A tyrosine in a loop of TssJ, a lipoprotein of the type VI secretion system in Gammaproteobacteria, offered its ring to a 70-residue minibinder. All the structures and binding effects here came from computer prediction, with nothing measured at the bench.

Target: MFQSVTRLSCVVFLCATAFGCCTPLEPKPDAVGVAIPKIIIDGEILVSENTNPDQHGYPSPVTIRIYQLKSDDDFRNADFLTLRNNDERVLGADLVFKEEMDVYPGTRFPFDREWDRTARYLGIMAVFRDKENAKWRDLVELPREEIFPIVVKIEGSSMSIWRESKGI

Starting binder: QEEEIEEEVADYEELQERLREIFEEAANDPDARIERIRPIAEDGVVEGYELRFRGKTLRIHFLGYERRRQ

Here is the predicted structure of the unmutated complex.
Amino acid sequence: MFQSVTRLSCVVFLCATAFGCCTPLEPKPDAVGVAIPKIIIDGEILVSENTNPDQHGYPSPVTIRIYQLKSDDDFRNADFLTLRNNDERVLGADLVFKEEMDVYPGTRFPFDREWDRTARYLGIMAVFRDKENAKWRDLVELPREEIFPIVVKIEGSSMSIWRESKGI
Amino acid sequence: QEEEIEEEVADYEELQERLREIFEEAANDPDARIERIRPIAEDGVVEGYELRFRGKTLRIHFLGYERRRQ
Repeated sequence: MFQSVTRLSCVVFLCATAFGCCTPLEPKPDAVGVAIPKIIIDGEILVSENTNPDQHGYPSPVTIRIYQLKSDDDFRNADFLTLRNNDERVLGADLVFKEEMDVYPGTRFPFDREWDRTARYLGIMAVFRDKENAKWRDLVELPREEIFPIVVKIEGSSMSIWRESKGI
Repeated sequence: QEEEIEEEVADYEELQERLREIFEEAANDPDARIERIRPIAEDGVVEGYELRFRGKTLRIHFLGYERRRQ
């Protein structure tokens, strides 16, 4: 009498058991044949003219690293030198993708990216001259929306990630 | 009629090195100023930088970059 229930159960169980073995290079849900839309970061990086001053107050370029991460704990808990010198080891399997660039005092830089959906966090570190007093790290959780508008502000020895929202 | 100078670099590492040299020069010479710097970008991908330096317009970009023209 319940023929419709029986056919649905068989299909689901077979699909679930077939994908899980020995394929660490492919995302499991994404590999099941579902086209997963990537998250769009629609962003801008604003670098003030007074960014990263030397001991005489002259502004200087800043190296930033942008991380796509599965979780936030290792990124938040690592100290500066550990991330600077050993980030791939420390982040391990949480690291989905990393990008490094210099930014320059007085620039505005468009930052539009397609984001891997397996990454749940955007983490940024900045390499400031004043490492002891800098705000060199910030991190935000990626939303479930398709478009994530952000502004990254770099000023003095401080870097912060701001979500754009209506009605600020 | 400002003087315009174009420079080509092979990759991003050379671009970074060149720009760091310019910023160091500006920090060490009160007559060397950077009045404006902006990225040369296509669809969010940086291909180089344009800046005003010592009264000249300097464009530093990757080999094979083609500027879009009218």

That tyrosine, Tyr104, touched the binder's Leu19, Phe23, Ile37 and Tyr49. Each mutant was built on the best design so far, which I call the reference.

The first mutant swapped the binder's arginine 20 to tyrosine and valine 46 to threonine. Arg20, on the first helix, had hydrogen-bonded to target Thr63 and formed a salt bridge with Asp102; Val46 had no steady contact. The pair was predicted to underperform the reference badly. No reliable pose emerged, possibly because the salt bridge was gone, though the swaps were not separated.

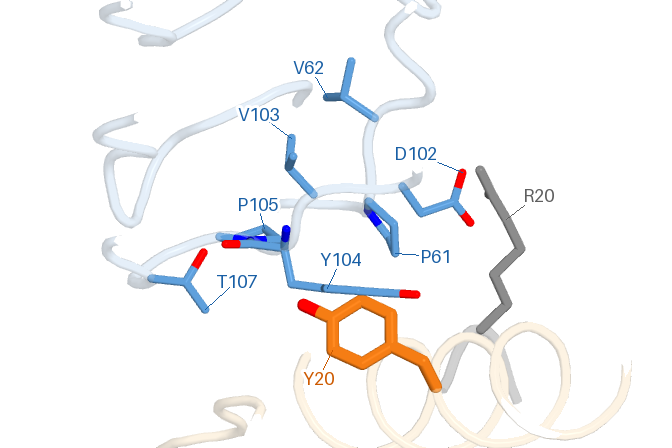
Arginine 20 to tyrosine near target Asp102 and Tyr104, with the old side chain gray, the new one orange and the target blue. In every panel, a dashed line is a polar contact in that particular model; the description keeps to bonds found in a majority of the models.

Next came leucine 19 to arginine, where the helix rested on target Tyr104. This was likely a far poorer binder than the reference. The model could not place it confidently, perhaps because a charge suited that greasy contact poorly.

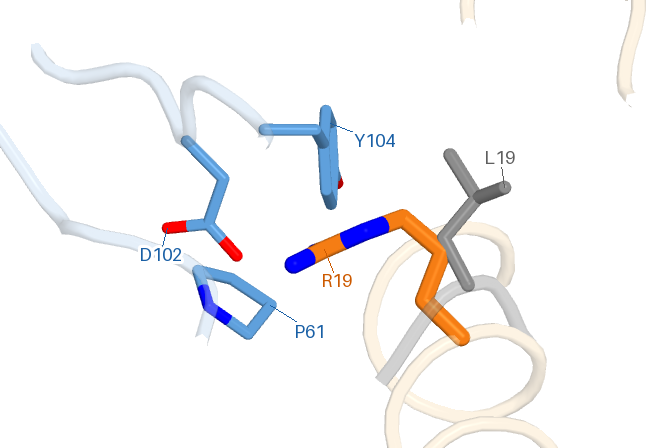
Leucine 19 to arginine, with target Pro61, Asp102 and Tyr104.

Isoleucine 37 to leucine altered a binder loop residue touching target Tyr104 and Thr107. It was a stronger predicted hit and became the reference. Leu37 kept only the Thr107 contact, so the contacts did not explain the gain.

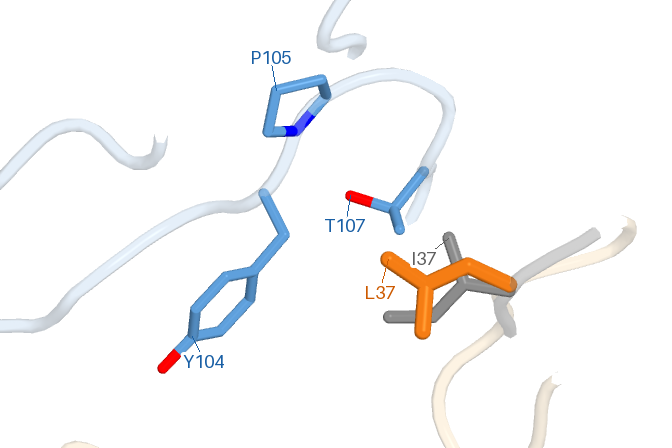
Isoleucine 37 to leucine, with target Tyr104, Pro105 and Thr107.

Proline 39 to valine changed the binder's second strand where it lay against target Thr107 and Phe109. The prediction fell far below the reference. There was no convincing pose; proline's ring may have supplied both fit and backbone restraint.

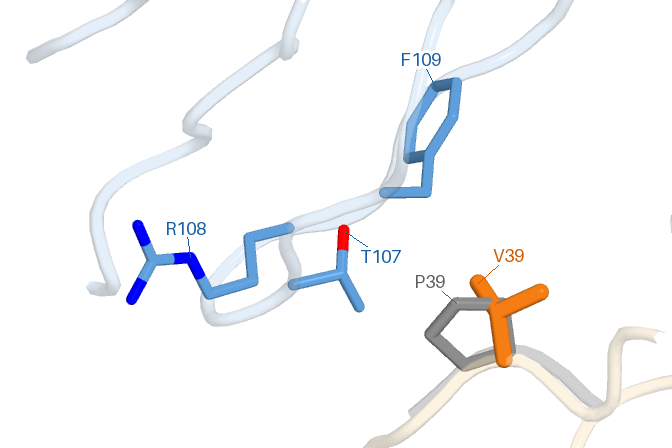
Proline 39 to valine, with target Thr107, Arg108 and Phe109.

Phenylalanine 23 to threonine replaced a helix residue that met target Pro61, Tyr104 and Pro105. A much poorer binder was expected. Its placement was uncertain, and a small polar side chain presumably could not cover those rings.

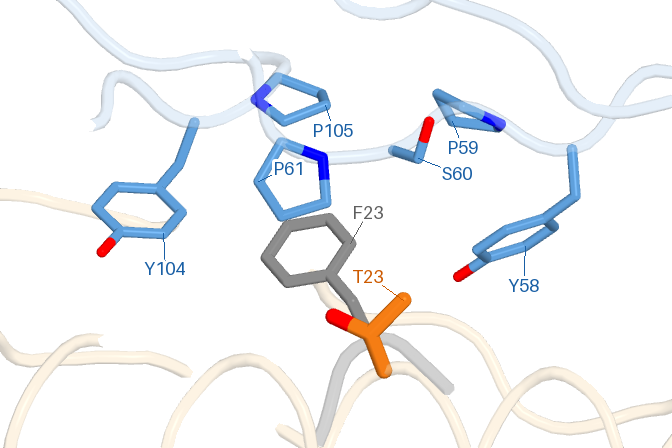
Phenylalanine 23 to threonine, with target Pro61, Tyr104 and Pro105.

Aspartate 11 to lysine reversed a charge in a binder loop that had no steady target contact. This was a far weaker hit in the model. It gave no dependable pose, for reasons the contacts did not reveal.

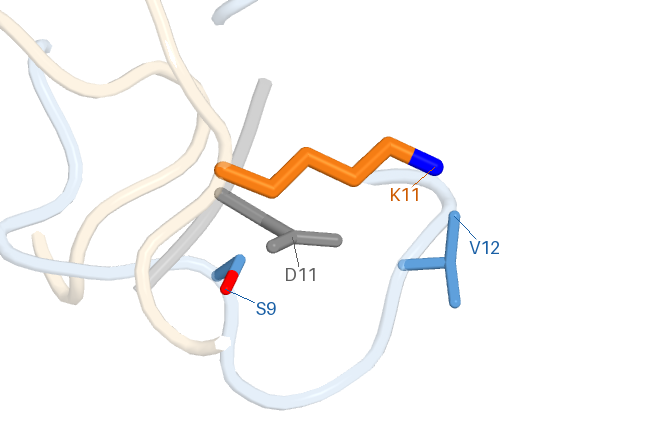
Aspartate 11 to lysine, with target Ser9 and Val12.

Aspartate 11 to histidine was then paired with proline 39 to threonine, at the contact with target Thr107 and Phe109. The mutant was computed to trail the reference widely. It lacked a credible pose, and either swap could have been responsible.

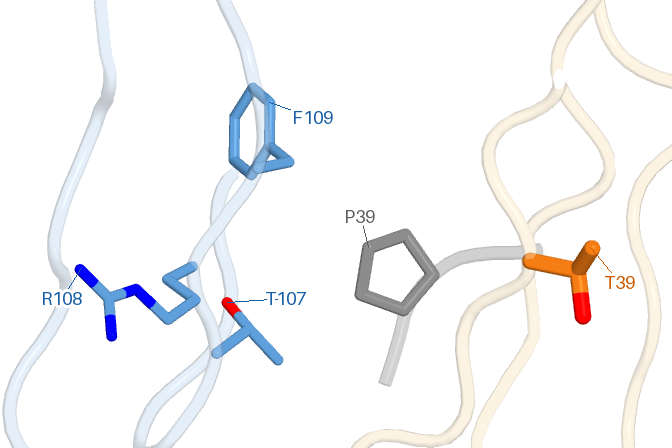
Proline 39 to threonine, with target Thr107, Arg108 and Phe109.

Alanine 41 to valine enlarged a second-strand residue with no steady target contact. This was likely a better binder, and it took over as the reference. Val41 reached target Pro110, suggesting that the added methyl groups extended the hydrophobic interface.

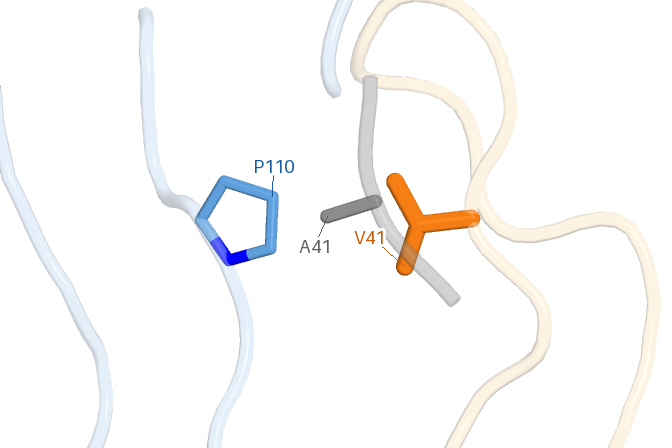
Alanine 41 to valine beside target Pro110.

Arginine 20 to isoleucine removed the side chain that engaged target Thr63 and Asp102 and now also Pro61. It made a much weaker predicted hit. No trustworthy pose remained, consistent with isoleucine being unable to form either polar bond.

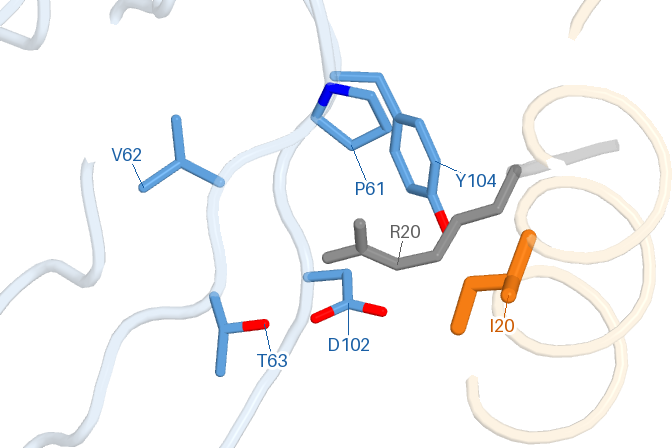
Arginine 20 to isoleucine, with target Pro61, Thr63 and Asp102.

Alanine 26 to leucine added bulk where the helix just grazed target Tyr58. It was modelled as greatly underperforming the reference. The binding mode was unresolved, and so faint an original contact offered little explanation.

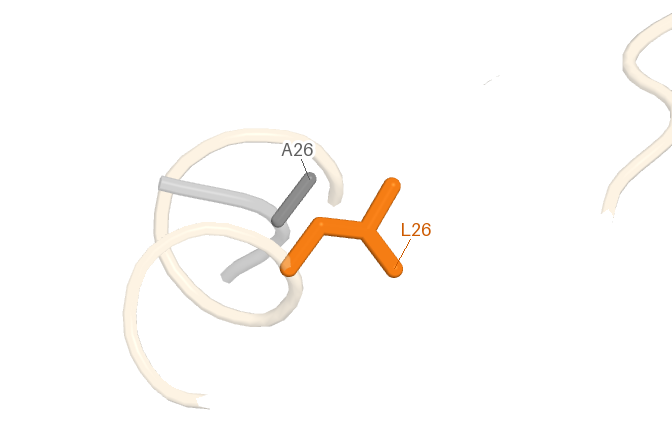
Alanine 26 to leucine, with no target residue near enough to draw.

Tyrosine 49 to methionine changed a third-strand residue lying on target Tyr104. The likely result was a far poorer binder. The model found no firm placement; a flexible chain may have been a poor substitute for ring-on-ring contact.

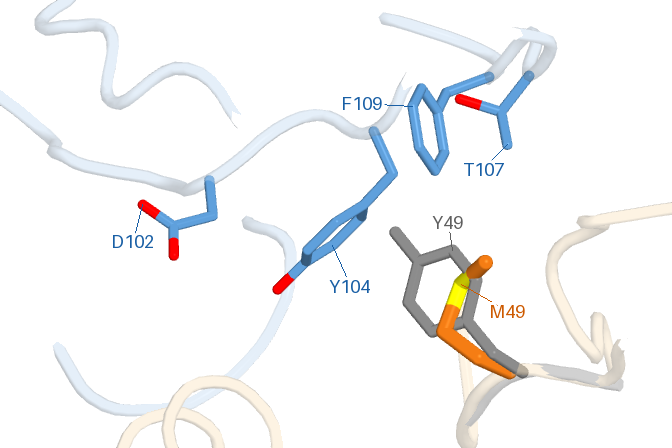
Tyrosine 49 to methionine, with target Asp102, Tyr104, Thr107 and Phe109.

Arginine 20 to phenylalanine put a ring at the contact with target Pro61, Thr63 and Asp102. This hit was predicted to be much weaker. Phe20 kept only Pro61, the binder shifted, and its Tyr12 and Val41 lost target Met101 and Pro110, respectively. Arginine's polar bonds had probably held the pose in register.

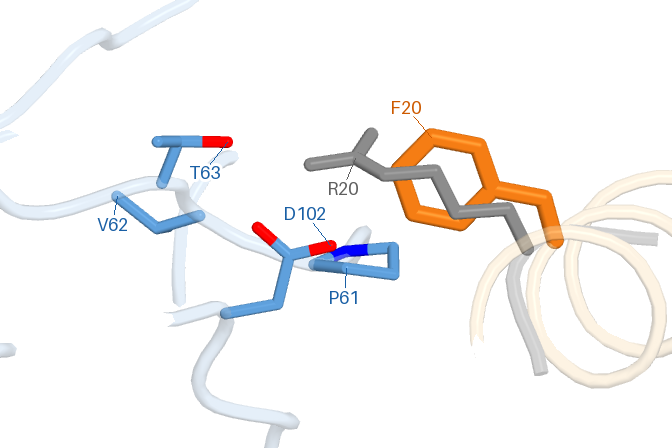
Arginine 20 to phenylalanine, with target Pro61, Thr63 and Asp102.

Glutamate 24 to valine altered a helix position without a steady target partner. Its computed standing was far below the reference. Val24 found no partner either, but the pose moved, separating Tyr12, Ala27 and Pro39 from target Met101, Tyr58 and Phe109, respectively. Valine's low helix propensity may have contributed.

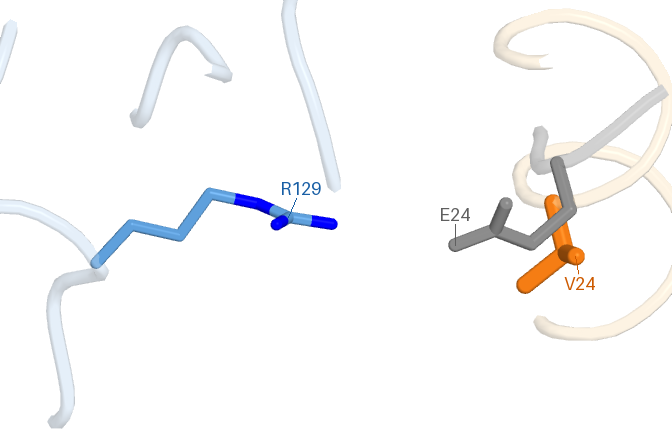
Glutamate 24 to valine near target Arg129.

Tyrosine 12 to arginine came with leucine 19 to methionine. On the helix, Tyr12 had touched target Met101 and hydrogen-bonded to the Asp102 backbone, while Leu19 sat on Tyr104. The mutant was likely a better binder and became the reference. Arg12 only brushed Glu100 and Met101, and Met19 stayed on Tyr104. The binder's Gln16 moved its hydrogen bond from the Asp102 side chain to the backbone, and Val46 gained target Phe109. That reseating may have helped, but neither swap could be credited alone.

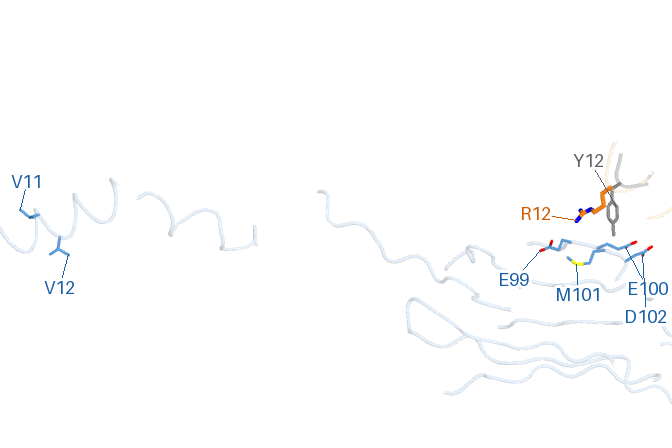
Tyrosine 12 to arginine, with target Glu100, Met101 and Asp102.

Glutamine 16 to threonine and leucine 37 to alanine shortened the residues meeting target Asp102 and Thr107, respectively. The model rated this a far weaker hit. No clear pose appeared, and either side chain might have fallen short of its partner.

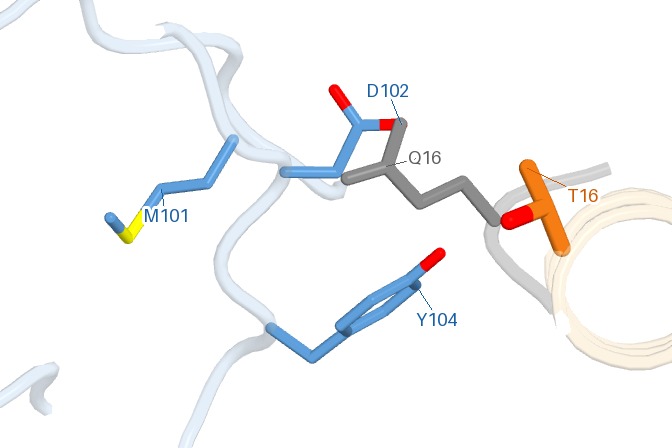
Glutamine 16 to threonine, with target Met101, Asp102 and Tyr104.

Alanine 27 to valine added a branch where the helix rested on target Tyr58. It was predicted to underperform the reference heavily. Val27 left Tyr58 and merely skimmed Asp54, while Arg20 lost target Pro61, suggesting that the bulk disturbed a close fit.

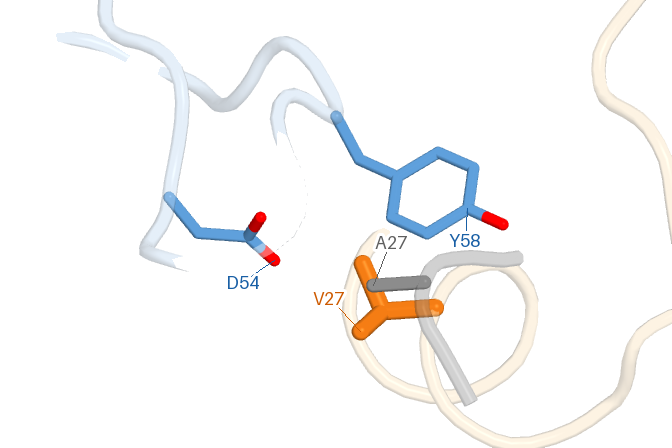
Alanine 27 to valine, with target Asp54 and Tyr58.

Alanine 26 to lysine and proline 39 to glycine changed residues that by then lay on target Tyr58 and Thr107, respectively. This was likely a much poorer binder. Its pose was indeterminate; crowding by lysine or a looser strand could each have been the cause.

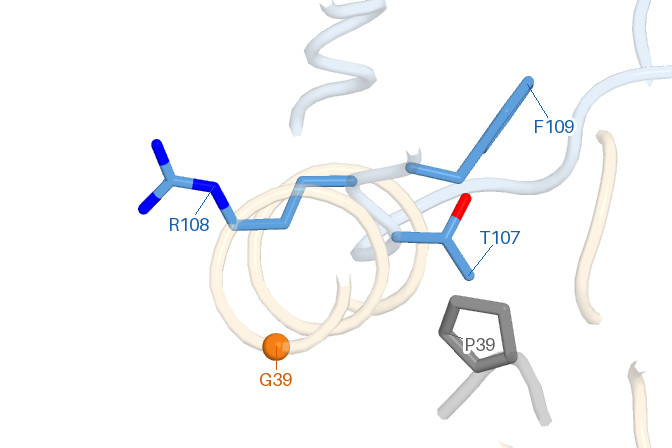
Proline 39 to glycine, with target Thr107, Arg108 and Phe109.

The best design carried tyrosine 12 to arginine, leucine 19 to methionine, isoleucine 37 to leucine and alanine 41 to valine. It was predicted to bind far better than the start, with a confidently modelled interface.

Final binder: QEEEIEEEVADREELQERMREIFEEAANDPDARIERLRPIVEDGVVEGYELRFRGKTLRIHFLGYERRRQ

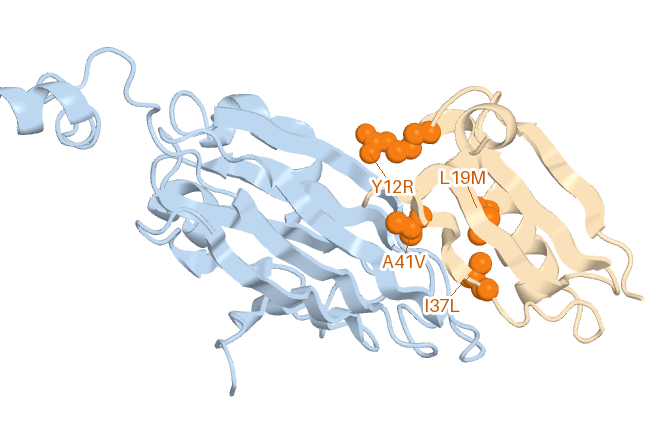
The final complex, with the target pale blue, the binder pale orange and the changed side chains as orange spheres.

The predictions favored surrounding target Tyr104 with uncharged side chains: the binder's Met19 or Leu19, aromatic Tyr49, and Phe23, which also covered Pro61 and Pro105. Target Asp102 and Thr63 were best served by Arg20, with Gln16 bonding to the Asp102 backbone. Along the target strand, Leu37 and Pro39 covered Thr107, Val46 met Phe109, and Val41 reached Pro110. Near target Tyr58, small alanines at binder positions 26 and 27 were preferred.

The things to avoid, by these predictions, were arginine at binder position 19, hydrophobic replacements for Arg20, loss of the rings at 23, 39 or 49, and bulk at 26 or 27. Even Asp11 and Glu24, which had no steady target contact, were best left alone.